A nanobody against a DUF7448 domain-containing protein

The nanobody covers a patch of strands and loops on its target, a DUF7448 domain-containing protein, where hydrophobic side chains lie among polar and charged ones. Nothing here is measured in a laboratory: the structures and the effect of every change are computed predictions.

Target sequence: MRRNRMYRWHNDDFEFEGLVGKTFTRVDKKGSDELVFYDTDGEIYVMYHEQDCCESVYIEDIDGDLEDLLHSPVLMAEEVRQEGKDSDWGTSTWTFYKIATIKGTVTLRWLGESNGYYSESVDFVRVTNEDDKRSYQENN

Starting nanobody: QLQLVESGGGLVQAGGSMRLSCAASGSLIGYVVGWHRQAPGKQRELVAAILNGIIYYDDSVKGRFTISRDNTKNTVYLQMNSLKVEDTAVYYCARIDLGFGLTYYWGQGTQVTVSS

Computed backbone of the complex, before any changes:
Amino acid sequence: MRRNRMYRWHNDDFEFEGLVGKTFTRVDKKGSDELVFYDTDGEIYVMYHEQDCCESVYIEDIDGDLEDLLHSPVLMAEEVRQEGKDSDWGTSTWTFYKIATIKGTVTLRWLGESNGYYSESVDFVRVTNEDDKRSYQENN
Amino acid sequence: QLQLVESGGGLVQAGGSMRLSCAASGSLIGYVVGWHRQAPGKQRELVAAILNGIIYYDDSVKGRFTISRDNTKNTVYLQMNSLKVEDTAVYYCARIDLGFGLTYYWGQGTQVTVSS
């Protein structure tokens, strides 16, 4: 079954730093649009952007190996946001996530760009809605 | 300057037990400490690590090895039970600083030899 778009307000906003101590069994990258984290307790966390209109928010780069995040507890998880360059054409925002296990460190870099009127932020949620959760669980 | 000193290694028969200690010259609170081992002709491999209450074990030692920390003595322990010949290696303690990558501050190592 194809996964449908999730609504952020149907699920719980989650602080990225709250991943410390969790052990993932699977981390999926869906193009440049989404990262999905599955933990050993059956919880699912999704990093994405809830689209408003006309902004562009996407994974611009991943430094490190996502496989290093599996089967070992997270020891560090940090989020840092930085405004990018403004221009006559719009604004931009960089969002960095640093996450590490004893196997390695991964840095995720998101770029958000807009005309200045739309969100450039990255959303991070714990999936609590049962339909959404089932959809992510079936997307093996 | 941080110094890490391993002790407790030696010769033990297969099926036996041994406890390694890693004494630090400074506080280990808030730092990741790992035990690694290097068998002859092999690369150094992580065995176990501890950060506060968060613990990792390599699959090859789960259920047999236990890592623990005594913060009042700045010491980390590795209790090794049900030892096998393949556990024979030099065991190293390391403080591991998390950053863009992992930075290791190694001890001198202690030899563990498991005889059949």

Numbering runs sequentially along each chain, without an antibody scheme. At the start, the target's strand residue L75 meets the binder's V32 in CDR1, L51 and I54 in CDR2, and L98 in CDR3. The target's loop residue I102 meets the binder's L46 in the framework, A49 and Y56 in CDR2, and I96 and L102 in CDR3. All replacements are in the binder. Each mutant is built on, and compared with, the best design so far, which we call the working design.

We begin with Y56H, I96Y and L102I. All three original residues touch target I102, while Y56 also reaches target S72 and P73, and L102 target K103 and G104. Predicted binding deteriorates, so the starting design stays. The mutant cannot be placed reliably on the target, leaving no contacts to interpret.

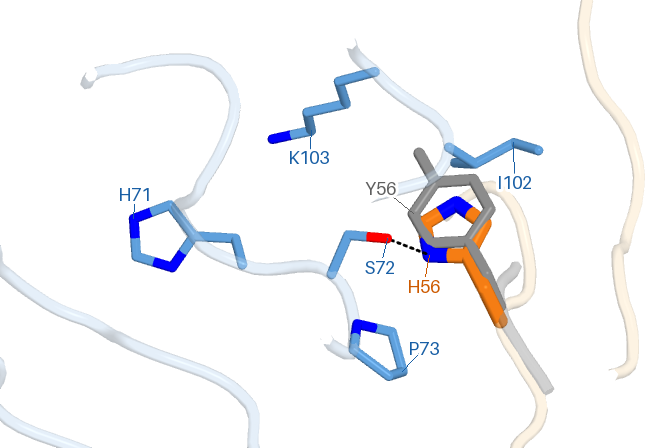
Y56H near target S72, P73 and I102, with the old side chain gray, the new one orange and target residues blue. These views use one predicted model apiece and draw its polar contacts as dashes; the discussion ignores those that don't recur across predictions.

Next come Y56P, I96L and F100Y. Y56 and I96 lean on target I102, while F100 in CDR3 only grazes target K98, T105 and T107. In silico, this set should lower affinity sharply, and it is dropped. No dependable binding arrangement emerges. Proline may distort the CDR2 backbone, but its effect is not isolated.

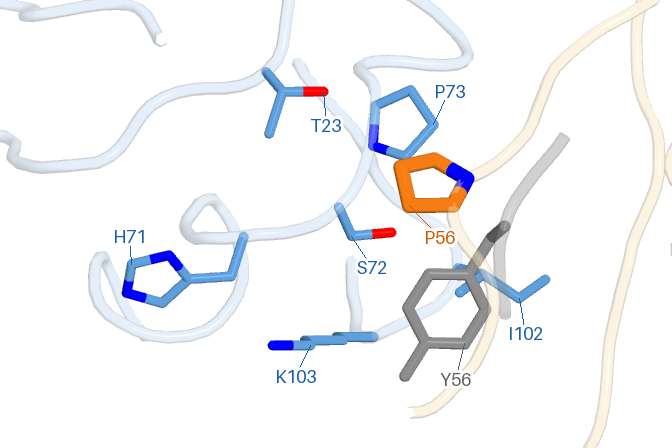
Y56P, laid onto the earlier design's pose, near target S72, P73 and I102.

Now take F100D alone, which exchanges that loosely held ring near target K98 for a small acid. For binding to the target, it is predicted to be beneficial, and the mutant becomes the working design. D100 forms a salt bridge with target K98. Pairing with the lysine's positive charge is probably worth more than the ring's glancing contacts.

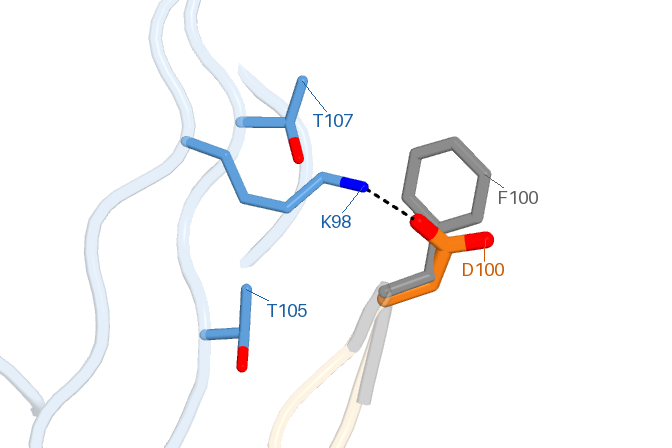
F100D beside target K98, T105 and T107.

Y31E, I55V and Y56E come together. Y31 in CDR1 has no lasting target contact, I55 in CDR2 brushes target P73, and Y56 lies against target S72, P73 and I102. Computed affinity increases, and all three are carried forward. E56 leaves target I102 but stays against S72 and P73, adding a hydrogen bond to the serine, while E31 and V55 remain peripheral. Binder L98 gains target A100 and takes over from G99 in making a backbone hydrogen bond to target T105, and binder I54 loses target L75. A carboxylate suits a serine partner, so E56 is a plausible contributor, though it is not tested alone.

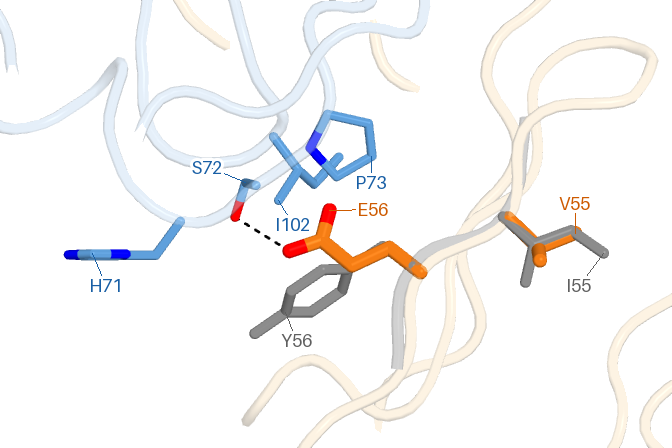
Y56E and I55V near target H71, S72, P73 and I102.

Consider I54L, E56Y and D100G. I54 rests on target G21 and P73, E56 bonds to target S72, and D100 pairs with target K98. For this mutant, binding is expected to deteriorate, and it is set aside. L54 trades target P73 for L75, Y56 touches target S72 and I102 without the hydrogen bond, and G100 merely skims target T105. Both the lost polar interactions and the shifted packing may matter.

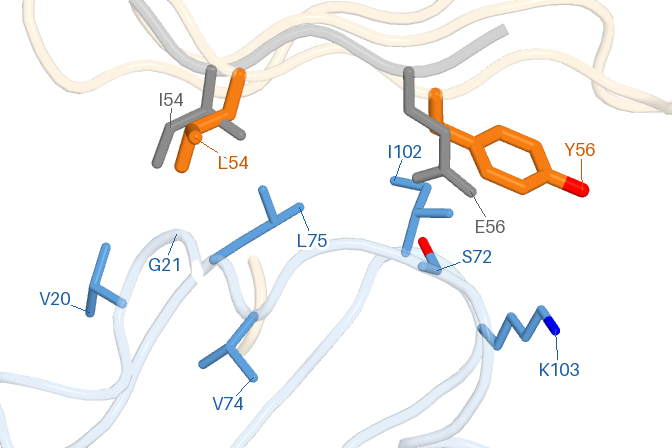
I54L and E56Y near target G21, S72, L75 and I102.

V32L and L102I alter a valine against target L75 and a leucine now against target K103 and G104. Predicted affinity stands about level with that of the working design, which is retained. Both new side chains keep those partners. Binder I54 regains target L75, while binder A49 loses target I102 and binder L98 loses target M76. These conservative exchanges appear to be tolerated.

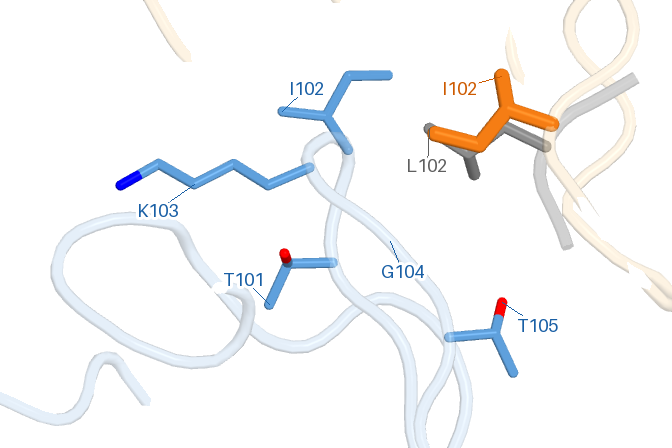
Binder L102I beside target I102, K103 and G104.

I54L on its own moves a branch in the side chain that covers target G21 and P73. Modelled binding weakens against the working design, so isoleucine stays. L54 holds target G21 but loses P73. Since the two residues are similarly hydrophobic, shape is the likely explanation.

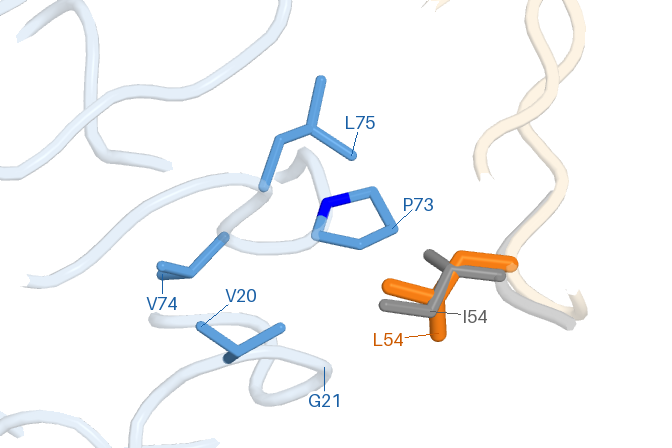
I54L near target G21, P73 and L75.

G30N in CDR1 and D97E in CDR3 change residues with no persistent contact with the target. In silico, the pair should raise affinity, and both join the working design. Neither new residue engages the target steadily. The backbone hydrogen bond to target T105 returns from binder L98 to G99, and L98 leaves target A100. A subtle loop adjustment is possible, but the contacts do not explain the gain.

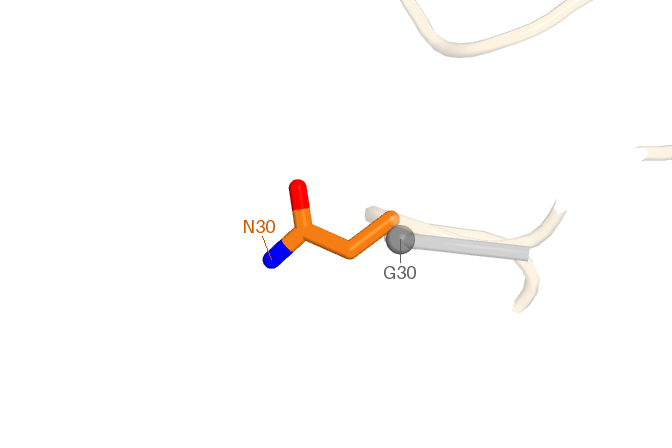
G30N, with no target residue close enough to be drawn.

I96Y and Y104W enlarge two CDR3 residues, the first seated on target I102 and the second just reaching it. The pair is predicted to be strongly detrimental and is discarded. The mutant's position on the target is uncertain, so crowding around target I102 is only a guess.

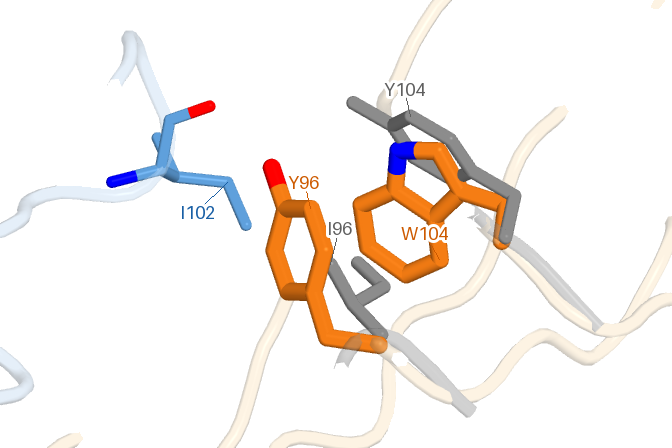
I96Y and Y104W, laid onto the earlier design's pose, near target I102.

A49V, V55F and E56T all fall in CDR2. A49 contacts target I102, V55 brushes target P73, and E56 lies on target S72 and P73. With the working design as reference, computed affinity decreases, and none is kept. V49 and F55 retain their predecessors' contacts, and binder I54 gains target V20, but T56 touches only target P73. Threonine may be too short to bond to the serine, though the other replacements could contribute.

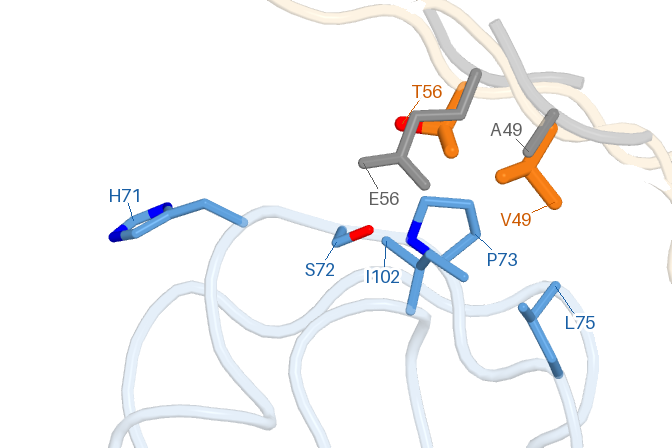
E56T and A49V near target S72, P73, L75 and I102.

G101T and L102F change CDR3 neighbours, a glycine grazing target T105 and a leucine against target I102 and G104. Binding is expected to persist roughly unchanged, so the working design stands. T101 finds no stable partner, while F102 covers target I102, K103 and G104. Binder I96 loses target I102, and binder I54 gains target V20. The ring seems an adequate hydrophobic substitute for leucine.

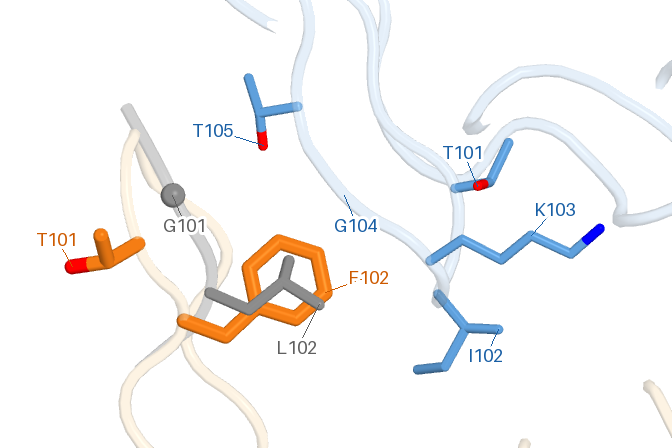
L102F and G101T near target I102, K103, G104 and T105.

E56Y and D100G replace the acids that engage target S72 and K98, this time with I54 left alone. Predicted affinity stands below that of the working design, and the acids stay. Y56 lies against target S72, P73 and I102 without a hydrogen bond, and G100 has no steady partner. Binder L98 gains target A100, while binder L102 loses target I102. The tyrosine's packing apparently cannot make up for the missing polar interactions.

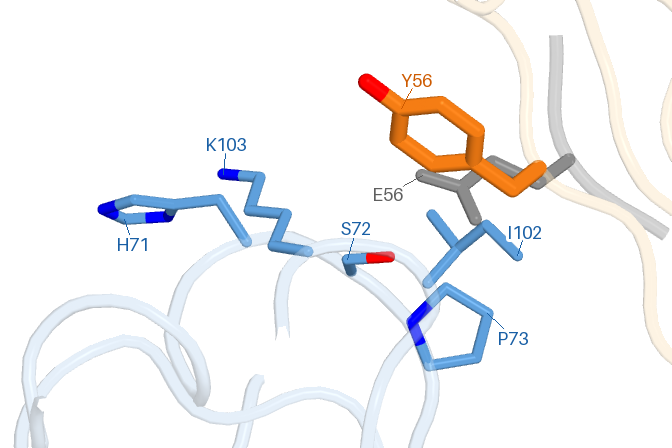
E56Y beside target S72, P73 and I102.

L102D puts an acid where leucine meets target I102 and G104. Modelled binding deteriorates greatly, and leucine is retained. D102 only skims target T105, and binder I96 also loses target I102, although binder I54 and L98 pick up target V20 and A100, respectively. A short, charged side chain probably prefers water to the target's isoleucine, and it forms no salt bridge with nearby target K103.

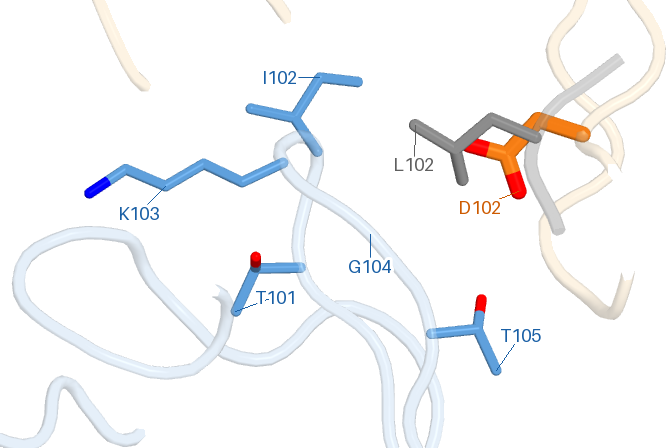
L102D near target I102, K103, G104 and T105.

L51I reshapes a CDR2 side chain that presses on target L75. In silico, it should lower affinity a great deal, so it is not adopted. I51 hardly reaches the target leucine. Branching closer to the backbone likely withdraws bulk from the spot where this contact needs it.

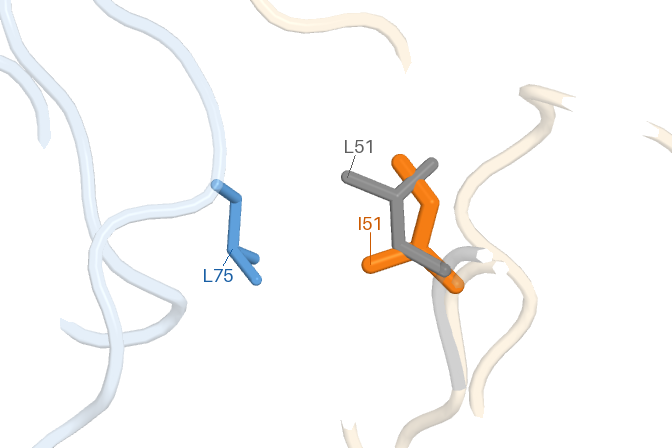
L51I beside target L75.

Now combine V55M, G99T and L102W. V55 lightly touches target P73, the G99 backbone bonds to target T105, and L102 rests on target I102 and G104. The set is predicted to be severely detrimental and is dropped. No trustworthy complex is obtained. Threonine might restrict the CDR3 backbone, or tryptophan might be too large, but we cannot tell.

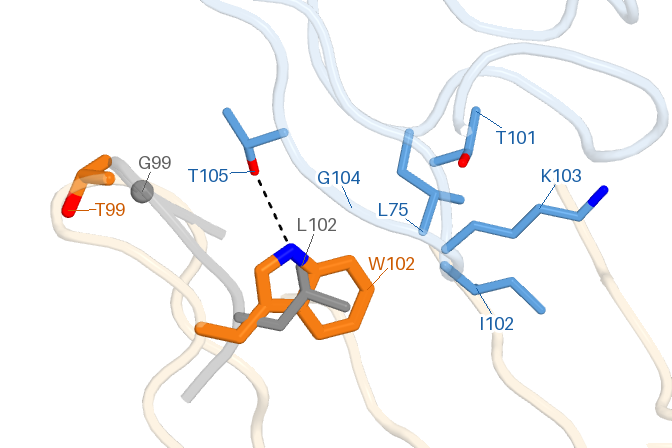
L102W and G99T near target L75, I102, G104 and T105.

A49Y, L51M and G101L replace an alanine on target I102, a leucine on target L75 and a glycine just touching target T105. Computed affinity is approximately maintained, and the working design is unchanged. Y49 spans target L75 and I102, M51 keeps target L75, and L101 makes no lasting contact. Binder I54 gains target L75, while binder L102 loses target G104. Flexible methionine may fit where isoleucine does not, or the tyrosine may offset a loss.

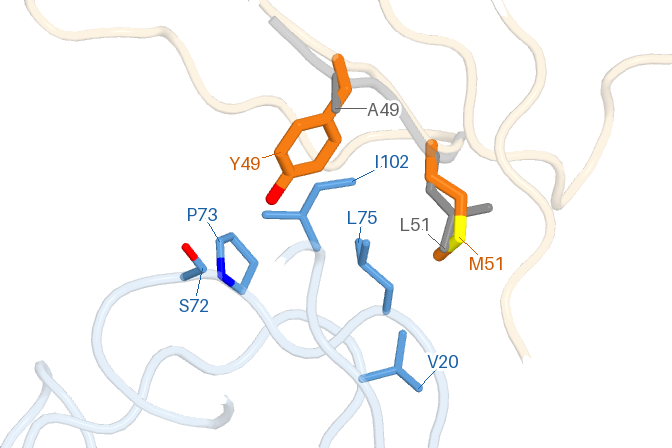
A49Y and L51M near target P73, L75 and I102.

G53D, E56Y and D100Y change a CDR2 glycine without a steady partner and the acids that meet target S72 and K98. For this mutant, binding is expected to worsen, and it is set aside. D53 stays unengaged, Y56 covers target S72, P73 and I102, Y100 leans on target K98, and binder I54 gains target L75. The hydrogen bond and salt bridge are gone, suggesting that mere contact with the same partners is not enough.

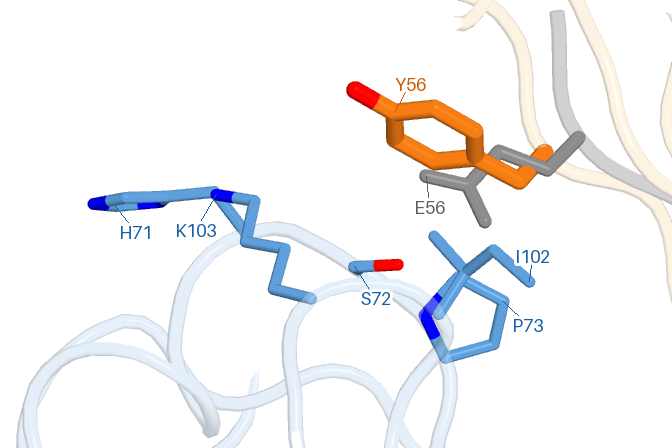
E56Y near target H71, S72, P73 and I102.

V32I, L51H and V55N alter two residues against target L75 and one that brushes target P73. Predicted affinity stands far below that of the working design, which is kept. I32 and H51 both contact target L75, and H51 hydrogen bonds to its backbone. N55 loses touch with the target, while binder L98 gains target A100. The contacts do not account for so large a drop, although burying a polar ring against leucine may be costly.

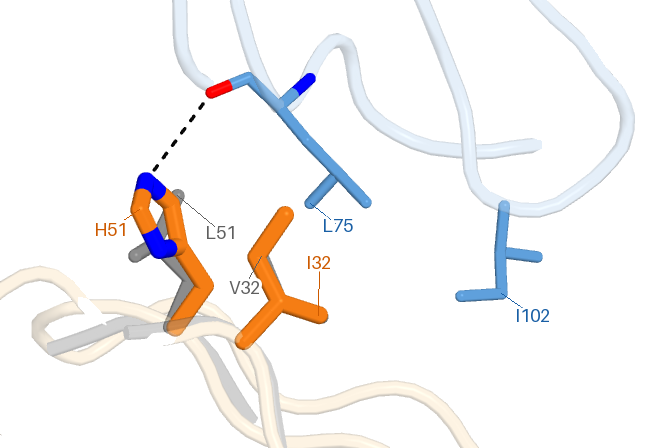
V32I and L51H near target L75 and I102.

The best design overall carries G30N, Y31E, I55V, Y56E, D97E and F100D. It is predicted to bind far better than the starting nanobody, and its interface is modelled with confidence.

Final nanobody: QLQLVESGGGLVQAGGSMRLSCAASGSLINEVVGWHRQAPGKQRELVAAILNGIVEYDDSVKGRFTISRDNTKNTVYLQMNSLKVEDTAVYYCARIELGDGLTYYWGQGTQVTVSS

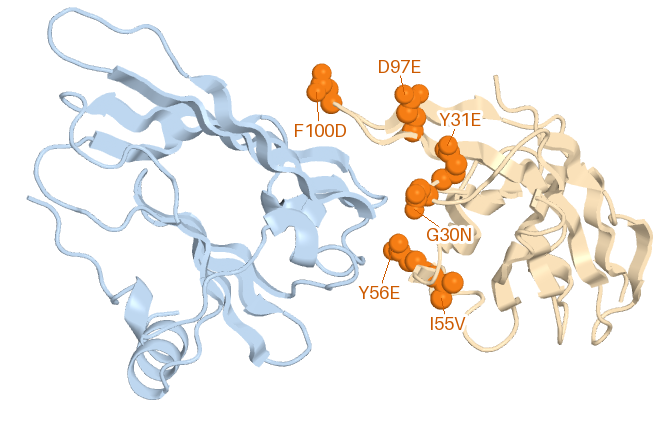
The final complex, with the target pale blue, the binder pale orange and side chains that differ from the start as orange spheres.

The predictions favor a closely fitted hydrophobic centre, with binder V32, L51 and L98 on target L75, and binder L46, A49, I96 and L102 on target I102. Shape matters: leucine is preferred to isoleucine at binder position 51, and the reverse holds at 54, beside target G21 and P73. Binder position 102 suits leucine, with isoleucine or phenylalanine tolerated in some combinations. Around this centre, the predictions favor matched polar partners: aspartate at 100 for target K98, which has the clearest support, and glutamate at 56 for target S72, which is tested only alongside other changes. The backbone of binder G99 adds a hydrogen bond to target T105.

They argue against aspartate at binder position 102 and against giving up the acids at 56 and 100 together. Replacing binder I96, or placing histidine at 51, proline at 56, threonine at 99 or tryptophan at 102 or 104, also looks risky, though that evidence comes entirely from combined replacements.